The target is competence protein CoiA from Streptomyces.

Target sequence: MPFTALHPDAGRLDATQLDLGCAMDWTQIHKSRPRAPLTCPECSWGVHAKVSRYGVRFFCHDPGRPPSCELSNESWEHHMLKLELAGAIRAAGWYAELEVPAKDGSWRADVMASSPDGAQRMAWEAQLSPITVEDIRARTARYRAEKIAVCWVSPHKKPPQWVGAVPGMRVRAPETEGVWVVDDGVAGFDYAAGGWTF

Starting nanobody, numbered sequentially rather than by an antibody scheme: QVQLVESGGALVQPGGSLRLSCAASGFTVREYPMRWYRQAPGKEREWVATIYADKRSTAYEDSVKGRFTISRDDARNTVYLQMNSLKPEDTAVYYCAKRKGEKHSGFFEFSWGQGTQVTVSS

In silico complex, binder last:
């Protein structure tokens, strides 16, 4: 269930933006006739636009897709954390792109933040699975080598061992509807409306 | 079992041409992005070209644009790299690669072939 798709004429679409990031209206691709010819950026399988019962816009793989697509295997928790991060970044006046791949295909950032002047980029990584301090440091260094800052985000109830070893924070999902809460780590997210501080 | 076998590497003079082949088994190349990489002696492996699944869109590293062409033959399950106007700096072992299934970390492992040597020298 990716937030991004490829359109043969418009290029990359972003379901989290009102104009899909390309001055295109959602009604041109959702329930359109003829059906919009969209593909997954990761596996190139056909996808179609969907809206969840909570009004979240996303893309869904057509039936019979290849079993190895990374974007289709993402948990709903991971998916929603990416959406929350993108929203918070935009509320602070920065640009946010979802599911941004490395040129060489070796990584894909969950959310890439860009400063308004384009001079600064920061990857925001939702790290739900266990990872060693050694591994997350190596990945942090890999981003740094490309001049990309990174912040690692964990929804885990217990602080992971890497909080404090790399730029990161621990967040908590609301018990009901609501705003995610920062529980631990370095948080300097002052997006005017969101207003994270640690 | 995913297997990738590169071939077609040779010694050529500057300005010459070569076509590299990557025969794949254990998966269907049309369904996945396929990539060429190269590694010169003493250098890190670098990305050269990508062919995307189904749409046949391509992307190239800046130093090879206009000289190299990635393509595929779906019937033969094979990926190609046509290299024209070869320069001494193109000397490297060339690898075909497929990205493996992933973890949630955003970083990927690759299946690699053994590589094929290209040497551009007078």
């Amino acid at each position: 269930m990716p937030f991004t798709a490829l359109h043969p004429d418009a290029g990359r679409l972003d379901a989290t933006q009102l104009d899909l990031g390309c001055a295109m209206d959602w009604t041109q691709i959702h329930k359109s006739r003829p059906r919009a010819p969209l593909t997954c950026p990761e596996c190139s399988w056909g996808v179609h636009a969907k809206v969840s019962r909570y009004g979240v816009r996303f893309f869904c793989h057509d039936p019979g897709r290849p079993p190895s697509c990374e974007l289709s295997n993402e948990s709903w928790e991971h998916h929603m954390l990416k959406l929350e991060l993108a929203g918070a970044i935009r509320a602070a006046g920065w640009y946010a792109e979802l599911e941004v791949p490395a040129k060489d295909g070796s990584w894909r950032a969950d959310v890439m933040a860009s400063s308004p002047d384009g001079a600064q980029r920061m990857a925001w990584e939702a790290q739900l699975s266990p990872i060693t301090v050694e591994d997350i440091r190596a990945r942090t260094a890999r981003y740094r080598a490309e001049k990309i800052a990174v912040c690692w985000v964990s929804p885990h109830k217990k602080p992971p061992q890497w909080v404090g070893a790399v730029p990161g924070m621990r967040v908590r999902a609301p018990e009901t509807e609501g705003v995610w809460v920062v529980d631990d780590g370095v948080a300097g997210f002052d997006y005017a409306a969101g207003g994270w501080t640690f | 079992q995913v297997q990738l076998v590169e071939s077609g590497g040779a010694l050529v003079q500057p300005g010459g041409s070569l076509r590299l082949s990557c025969a794949a088994s254990g998966f269907t190349v049309r369904e996945y992005p396929m990539r060429w990489y190269r590694q010169a002696p003493g250098k890190e492996r670098e990305w050269v070209a990508t062919i995307y699944a189904d749409k046949r869109s391509t992307a190239y590293e800046d130093s090879v644009k206009g000289r190299f062409t990635i393509s595929r033959d779906d019937a033969r399950n094979t990926v190609y790299l046509q290299m024209n106007s070869l320069k001494p700096e193109d000397t490297a072992v060339y690898y075909c690669a497929k990205r493996k299934g992933e973890k949630h970390s955003g970083f990927f492992e690759f299946s690699w072939g053994q590589g094929t040597q290209v040497t551009v020298s007078s």

Every structure and every effect on binding described here is a computed prediction, not a measurement.

## Candidate 1

What happens when the starting binder takes three swaps: arginine 35 to histidine, glutamate 102 to aspartate and phenylalanine 108 to glutamate?

Result: The modelled interaction gets much weaker. Arg35 in CDR1 and Glu102 in CDR3 only graze the target, whereas Phe108 in CDR3 rests against the target's Glu70, Ser106, Trp107 and Arg108. The variant cannot be placed reliably. Replacing a ring with a negative charge near Glu70 is a plausible cause, though the swaps are not separated.

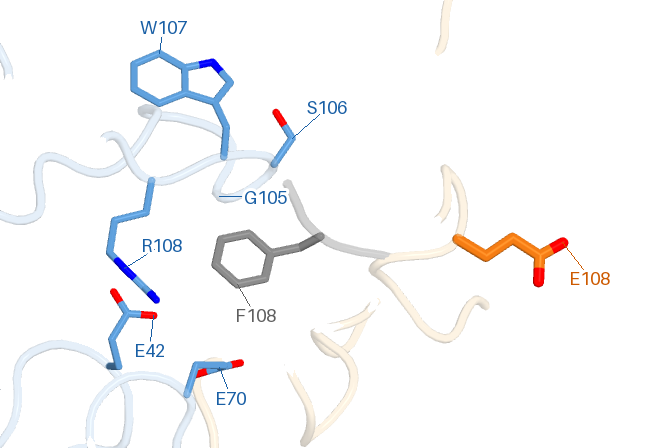
Phenylalanine 108 to glutamate, overlaid on the earlier pose, with the old side chain gray, the new one orange and target residues including Glu70, Trp107 and Arg108 blue. In every panel, a dashed line is a polar contact in that particular model; the text counts only contacts that most of the models share.

## Candidate 2

How does the binder fare with phenylalanine 108 to methionine alone?

Result: This single swap greatly weakens the modelled interaction. Besides its packing, Phe108 shares a backbone hydrogen bond with target Ser106, and with methionine no dependable pose emerges. Methionine is hydrophobic but flexible, which suggests that the site needs the flat shape of the ring.

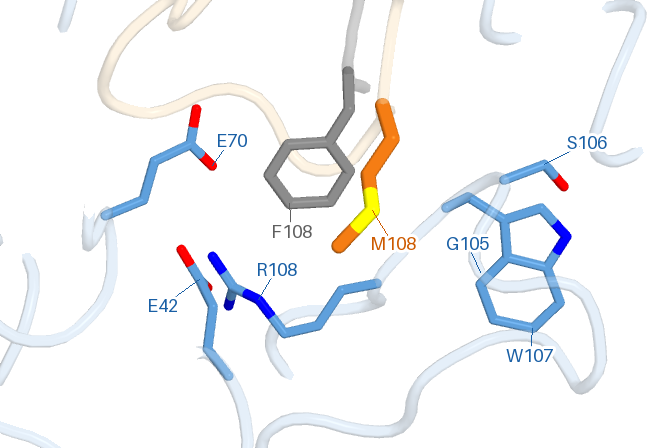
Phenylalanine 108 to methionine, beside target Glu70, Ser106, Trp107 and Arg108.

## Candidate 3

What follows from changing the binder's proline 33 to histidine, serine 105 to leucine and phenylalanine 107 to tryptophan?

Result: A far weaker modelled interaction follows, with no clear placement. Pro33 in CDR1 hardly meets the target, but in CDR3 Ser105 hydrogen-bonds to target Arg139, and Phe107 lies against target Trp107, Arg139, Arg142 and Tyr143. Two larger side chains may crowd this patch, and leucine has no hydroxyl to bond with.

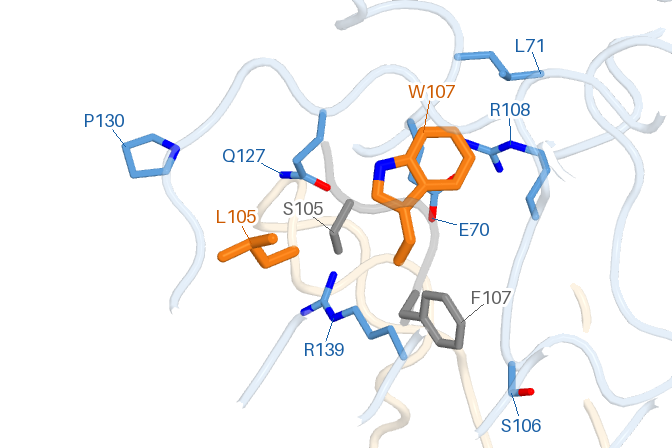
Phenylalanine 107 to tryptophan and serine 105 to leucine, overlaid on the earlier pose near target Arg108, Gln127 and Arg139.

## Candidate 4

Within CDR3, what is the effect of histidine 104 to serine, phenylalanine 107 to aspartate and phenylalanine 108 to leucine?

Result: The modelled interaction weakens sharply. The binder's His104 only brushes target Ser129, while both phenylalanines press on target Trp107 and nearby residues. The new contacts are uncertain, but the loss of both rings is the likeliest explanation.

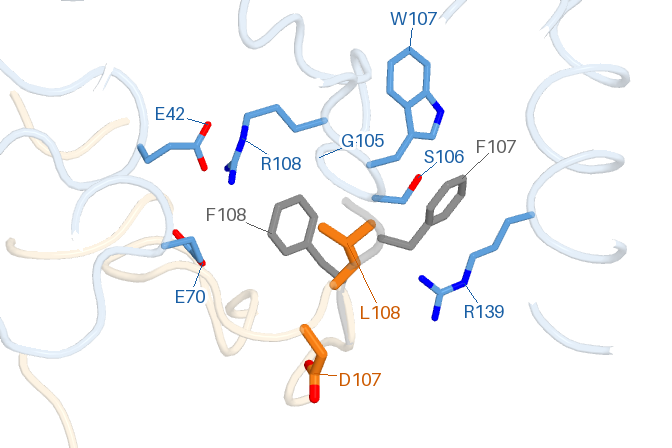
Phenylalanine 108 to leucine and phenylalanine 107 to aspartate, overlaid on the earlier pose near target Trp107, Arg108 and Arg139.

## Candidate 5

How does the binder respond to glutamate 31 to aspartate in CDR1, paired with serine 105 to lysine?

Result: Its modelled interaction gets weaker, and its position becomes unclear. Glu31 makes only glancing contact with target Pro66. Ser105 bonds to target Arg139, so a lysine there may bring two positive charges together, although the pairing leaves the cause open.

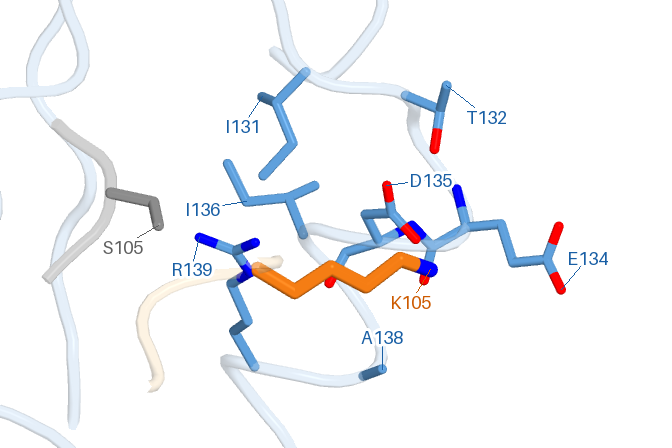
Serine 105 to lysine, overlaid on the earlier pose near target Ile131, Asp135 and Arg139.

## Candidate 6

What if the binder combines proline 33 to histidine with phenylalanine 108 to glutamate?

Result: The pair gives a weaker modelled interaction, without a trustworthy pose. Pro33 merely skims target Glu42, so the missing Phe108 ring is again the main suspect. The contacts do not explain why the drop is smaller than in candidate 1.

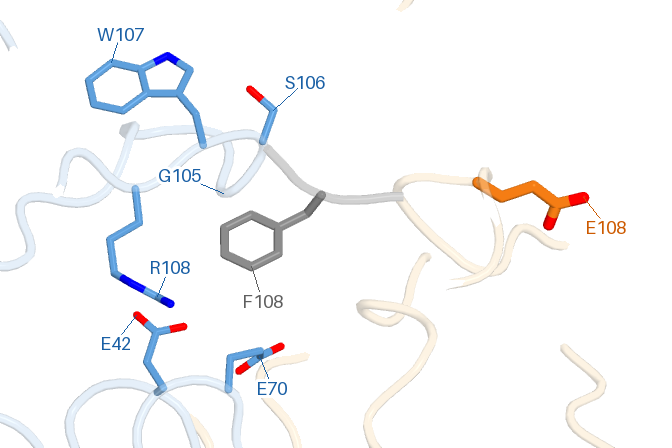
Phenylalanine 108 to glutamate, overlaid on the earlier pose near target Glu42, Glu70 and Trp107.

## Candidate 7

What does glycine 106 to tyrosine do in CDR3?

Result: It makes the modelled interaction much weaker. The binder's Gly106 hydrogen-bonds to target Arg108, backbone to backbone, whereas the tyrosine variant has no reliable placement. Such a close approach probably leaves no room for a bulky side chain.

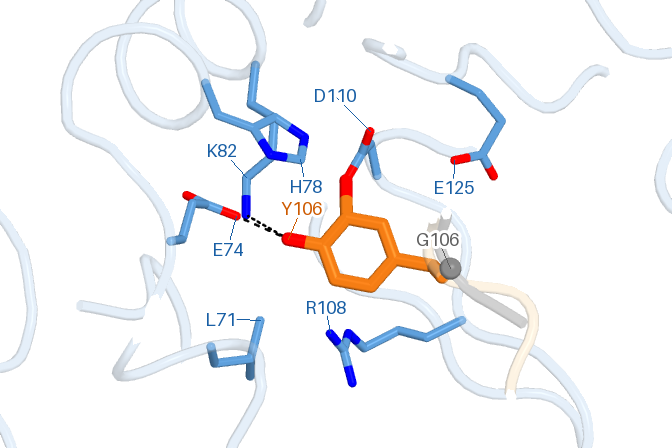
Glycine 106 to tyrosine, among target His78, Arg108, Asp110 and Glu125.

## Candidate 8

Which way does the prediction move with the binder's glutamate 102 to tyrosine?

Result: The modelled interaction becomes weaker. Glu102 scarcely reaches target Glu70, and the variant's pose is uncertain, so the contacts offer no explanation.

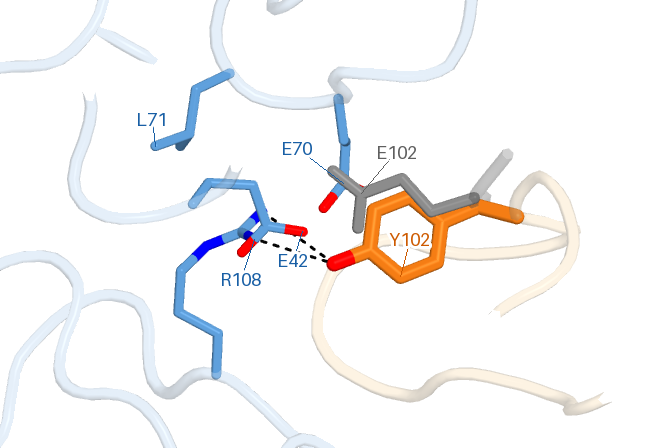
Glutamate 102 to tyrosine, near target Glu70, Leu71 and Arg108.

## Candidate 9

What comes of lysine 103 to arginine in CDR3?

Result: The modelled interaction gets stronger, and this candidate becomes the running best. Lys103 has no lasting contact with the target. Arg103 forms salt bridges with target Asp110 and Glu125, lies against target Glu70 and Arg108, and hydrogen-bonds to the Arg108 backbone, while its own backbone bonds to Glu70. The binder's Arg99 also gains packing against target Gly105.

The charge is unchanged, so the gain probably comes from arginine's broad guanidinium group, which can engage both acids at once. That appears to outweigh the nearby positive charge of target Arg108.

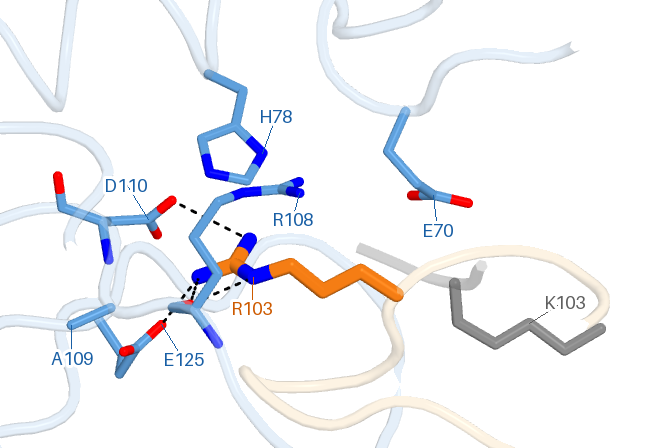
Lysine 103 to arginine, among target Glu70, Arg108, Asp110 and Glu125.

## Candidate 10

With Arg103 carried forward, how does the binder take alanine 53 to tyrosine, glutamate 102 to arginine and histidine 104 to glutamate?

Result: The modelled interaction is far weaker than that of the running best. There, Ala53 in CDR2 grazes target Ser44, Glu102 sits near target Glu70, and the His104 backbone bonds to target Arg139. No firm pose survives the swaps. Added bulk or rearranged charges could be responsible, and removing the like-charge pairing with Glu70 evidently does not compensate.

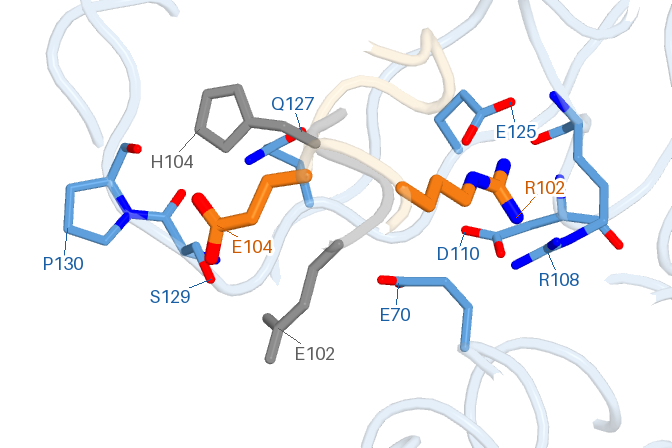
Glutamate 102 to arginine and histidine 104 to glutamate, overlaid on the earlier pose near target Glu70, Arg108 and Gln127.

## Candidate 11

What is the joint effect of lysine 55 to arginine in CDR2 and serine 105 to glycine in CDR3?

Result: Together they strengthen the modelled interaction, and both join the running best. Before the swaps, the binder's Ser105 hydrogen-bonds to target Gln127 and touches target Arg139 and Trp152. Gly105 bonds to Gln127 through its backbone. Elsewhere, binder Tyr52 gains packing against target Glu42, and binder His104 bonds to the backbone of target Pro130.

Neither residue at position 55 holds a steady contact. This hints that glycine lets the loop settle better, but neither swap is tested alone.

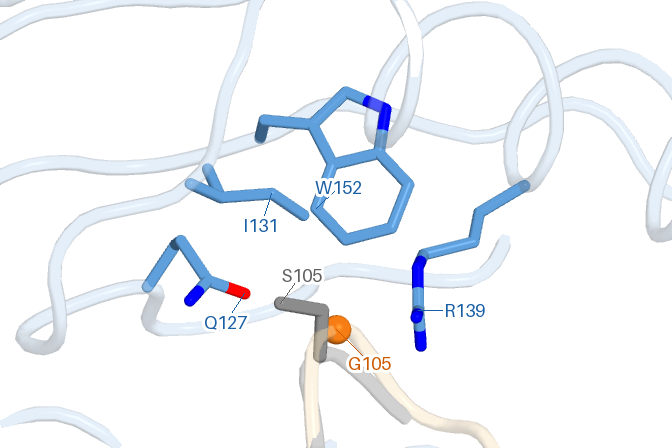
Serine 105 to glycine, beside target Gln127, Ile131, Arg139 and Trp152.

## Candidate 12

What happens to this running best with tyrosine 32 to phenylalanine, alanine 53 to glycine and phenylalanine 108 to leucine?

Result: Its modelled interaction gets much weaker, leaving the pose unresolved. Tyr32 in CDR1 leans on target Ser68, and Ala53 lightly touches target Cys43 and Pro66. Leucine probably cannot reproduce the fit of Phe108 against target Ser106, Trp107 and Arg108, as with methionine, though the other swaps may contribute.

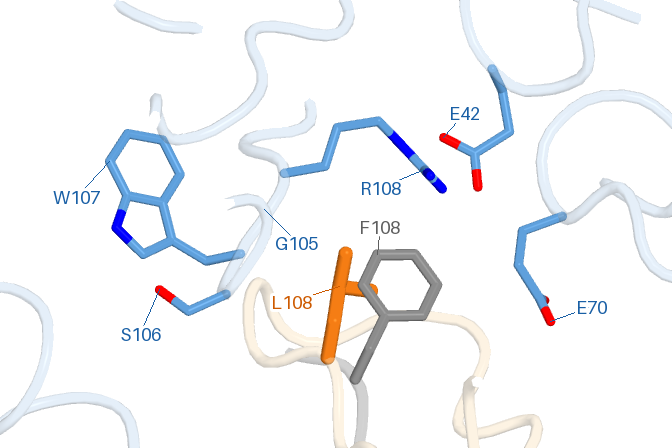
Phenylalanine 108 to leucine, beside target Ser106, Trp107 and Arg108.

## Candidate 13

How does tyrosine 52 to alanine in CDR2 compare?

Result: The modelled interaction comes out weaker. The binder's Tyr52 covers target Glu42, Cys43 and Ser44, while alanine only just reaches Ser44. The likely cost is packing lost from this target loop with nothing to replace it.

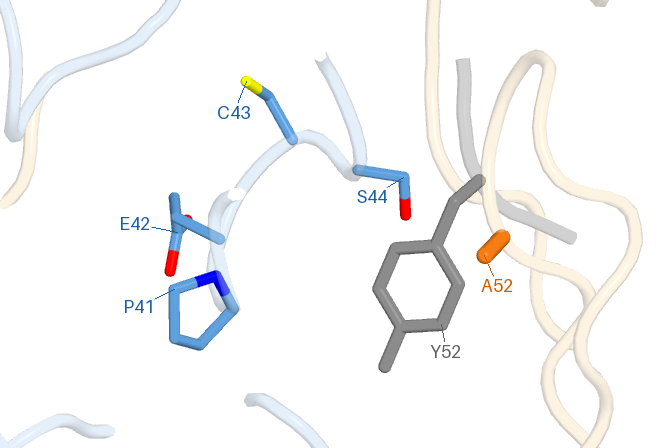
Tyrosine 52 to alanine, beside target Glu42, Cys43 and Ser44.

## Candidate 14

What do glutamate 102 to threonine and histidine 104 to arginine do together in CDR3?

Result: They weaken the modelled interaction. Thr102 rests against target Glu70 without the former like-charge pairing. Arg104 keeps the backbone bond to target Arg139, but puts a positive charge beside it and loses histidine's bond to target Pro130 and packing with target Ile131. Binder Tyr52 also loses its packing with target Glu42. These costs seem to exceed any relief at position 102.

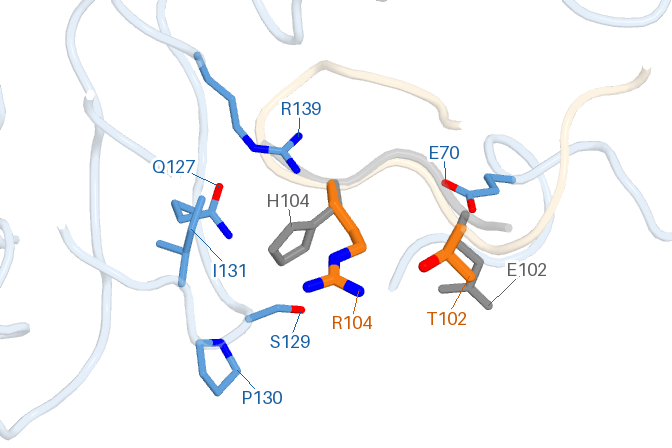
Histidine 104 to arginine and glutamate 102 to threonine, near target Glu70, Pro130, Ile131 and Arg139.

## Candidate 15

And if the binder's histidine 104 to arginine comes with glutamate 102 to asparagine?

Result: Again the modelled interaction is weaker than that of the running best. Asn102 lies against target Glu70, Arg104 forms a salt bridge with target Asp135, and binder Glu31 gains contact with target Pro67. Yet Arg104 still sits near target Arg139 and lacks histidine's contacts with target Pro130 and Ile131. Histidine may simply fit better, although both candidates also give up Glu102.

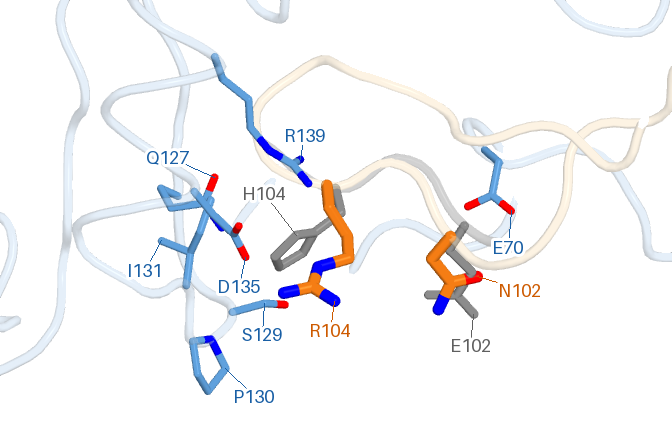
Histidine 104 to arginine and glutamate 102 to asparagine, near target Glu70, Ile131, Asp135 and Arg139.

## Candidate 16

Where do tyrosine 32 to phenylalanine, serine 57 to glycine and glycine 105 to glutamate leave the binder?

Result: They leave it with a much weaker modelled interaction and no convincing placement. Tyr32 contacts target Ser68, Ser57 in CDR2 skims target Ser44, and the Gly105 backbone bonds to target Gln127. Leucine, lysine and now glutamate at position 105 all appear in weaker candidates, suggesting limited room, though each comes with other swaps.

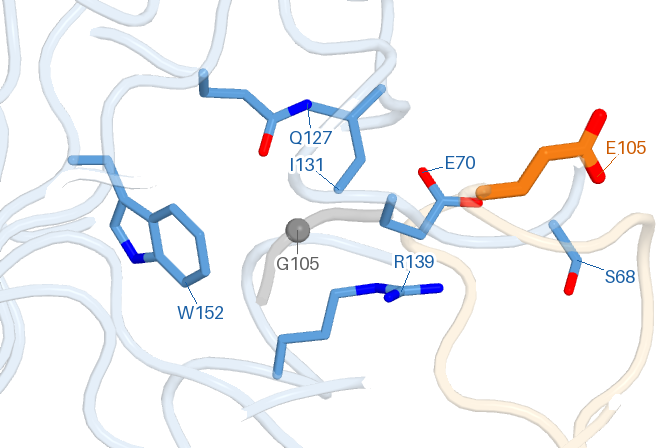
Glycine 105 to glutamate, overlaid on the earlier pose near target Gln127, Arg139 and Trp152.

## Candidate 17

In CDR2, what follows from tyrosine 52 to serine, aspartate 54 to tyrosine and serine 57 to threonine?

Result: The modelled interaction grows stronger, and all three swaps enter the running best. Ser52 keeps only a light touch on target Ser44, and Thr57 has no persistent contact. Where Asp54 rests on Ser44, however, Tyr54 lies against target Trp45 and Pro66, ring-bearing residues that suit an aromatic partner. The binder's Ala53 backbone now bonds to Ser44, and its Arg55 bonds to the Ser44 backbone.

These gains plausibly repay the loss of the Tyr52 ring, which goes uncompensated in candidate 13, but no single swap can take the credit.

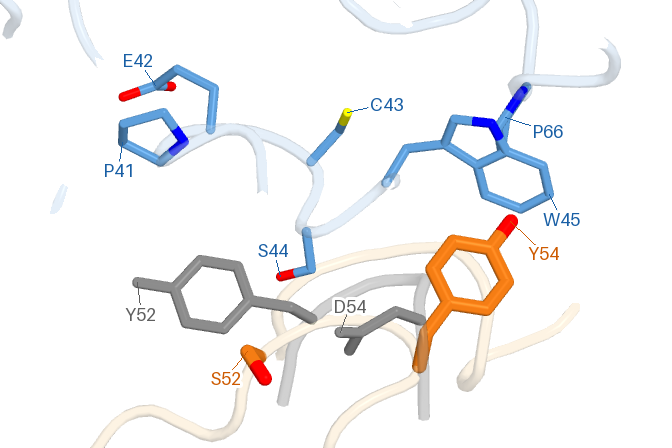
Aspartate 54 to tyrosine and tyrosine 52 to serine, beside target Glu42, Ser44, Trp45 and Pro66.

## Candidate 18

How does the binder fare with alanine 53 to valine and arginine 103 to proline?

Result: The modelled interaction gets far weaker, and the pose is undetermined. Proline cannot make Arg103's salt bridges with target Asp110 and Glu125, and its constrained backbone may disturb the bond to target Glu70. Valine could also upset the backbone bond from position 53 to target Ser44.

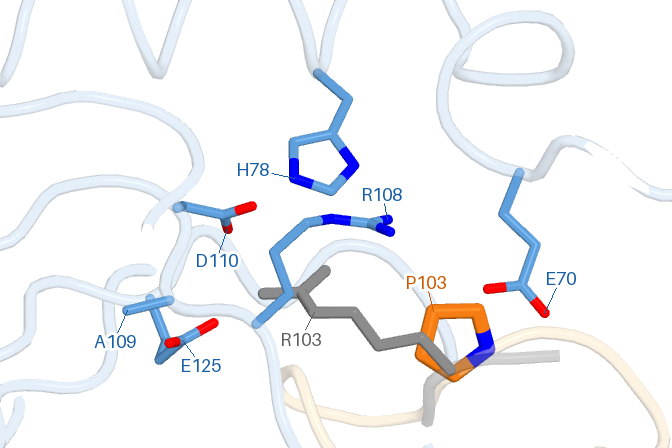
Arginine 103 to proline, among target Glu70, Arg108, Asp110 and Glu125.

## The overall best and what the target favors

Candidate 17 is the overall best, with a confidently predicted interface and a modelled interaction far stronger than at the start. It carries Ser52, Tyr54, Arg55, Thr57, Arg103 and Gly105.

Final sequence: QVQLVESGGALVQPGGSLRLSCAASGFTVREYPMRWYRQAPGKEREWVATISAYRRTTAYEDSVKGRFTISRDDARNTVYLQMNSLKPEDTAVYYCAKRKGERHGGFFEFSWGQGTQVTVSS

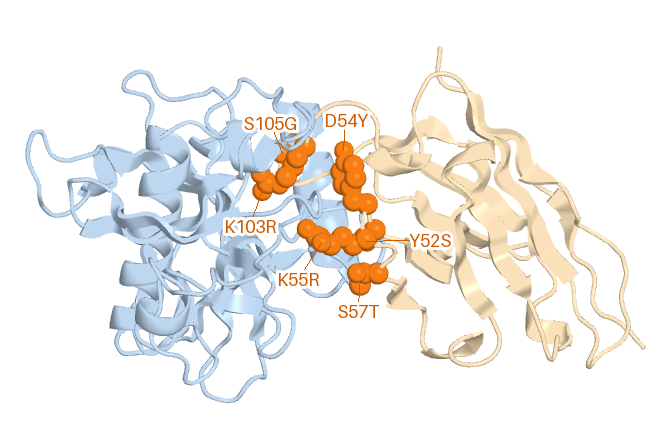
The whole final complex, with the target pale blue, the binder pale orange and side chains that differ from the start as orange spheres.

The predictions favor an interface carried mainly by CDR3. Phe107 and Phe108 supply aromatic packing around target Trp107, with Phe110 against target Gly105 and Ser106. Arg103 pairs with target Asp110 and Glu125, and Arg99 with target Glu42. Gly106 allows a close backbone approach, position 105 appears to suit a very small residue, and His104 fits against target Ile131.

In support, the binder's Tyr54 offers a ring to target Trp45 and Pro66, while Ala53 and Arg55 hydrogen-bond to target Ser44. Its Tyr32 meets target Ser68, and the untested framework residues Tyr37 and Trp47 meet target Asp104.

The predictions argue against replacing the binder's ring at 108, adding bulk at 106, or removing Tyr52 without compensating contacts. They also favor keeping Glu102, for reasons the contacts do not reveal. Less certainly, since the evidence comes from combined swaps, they disfavor long side chains at 105, proline at 103 and replacements for His104 or Phe107.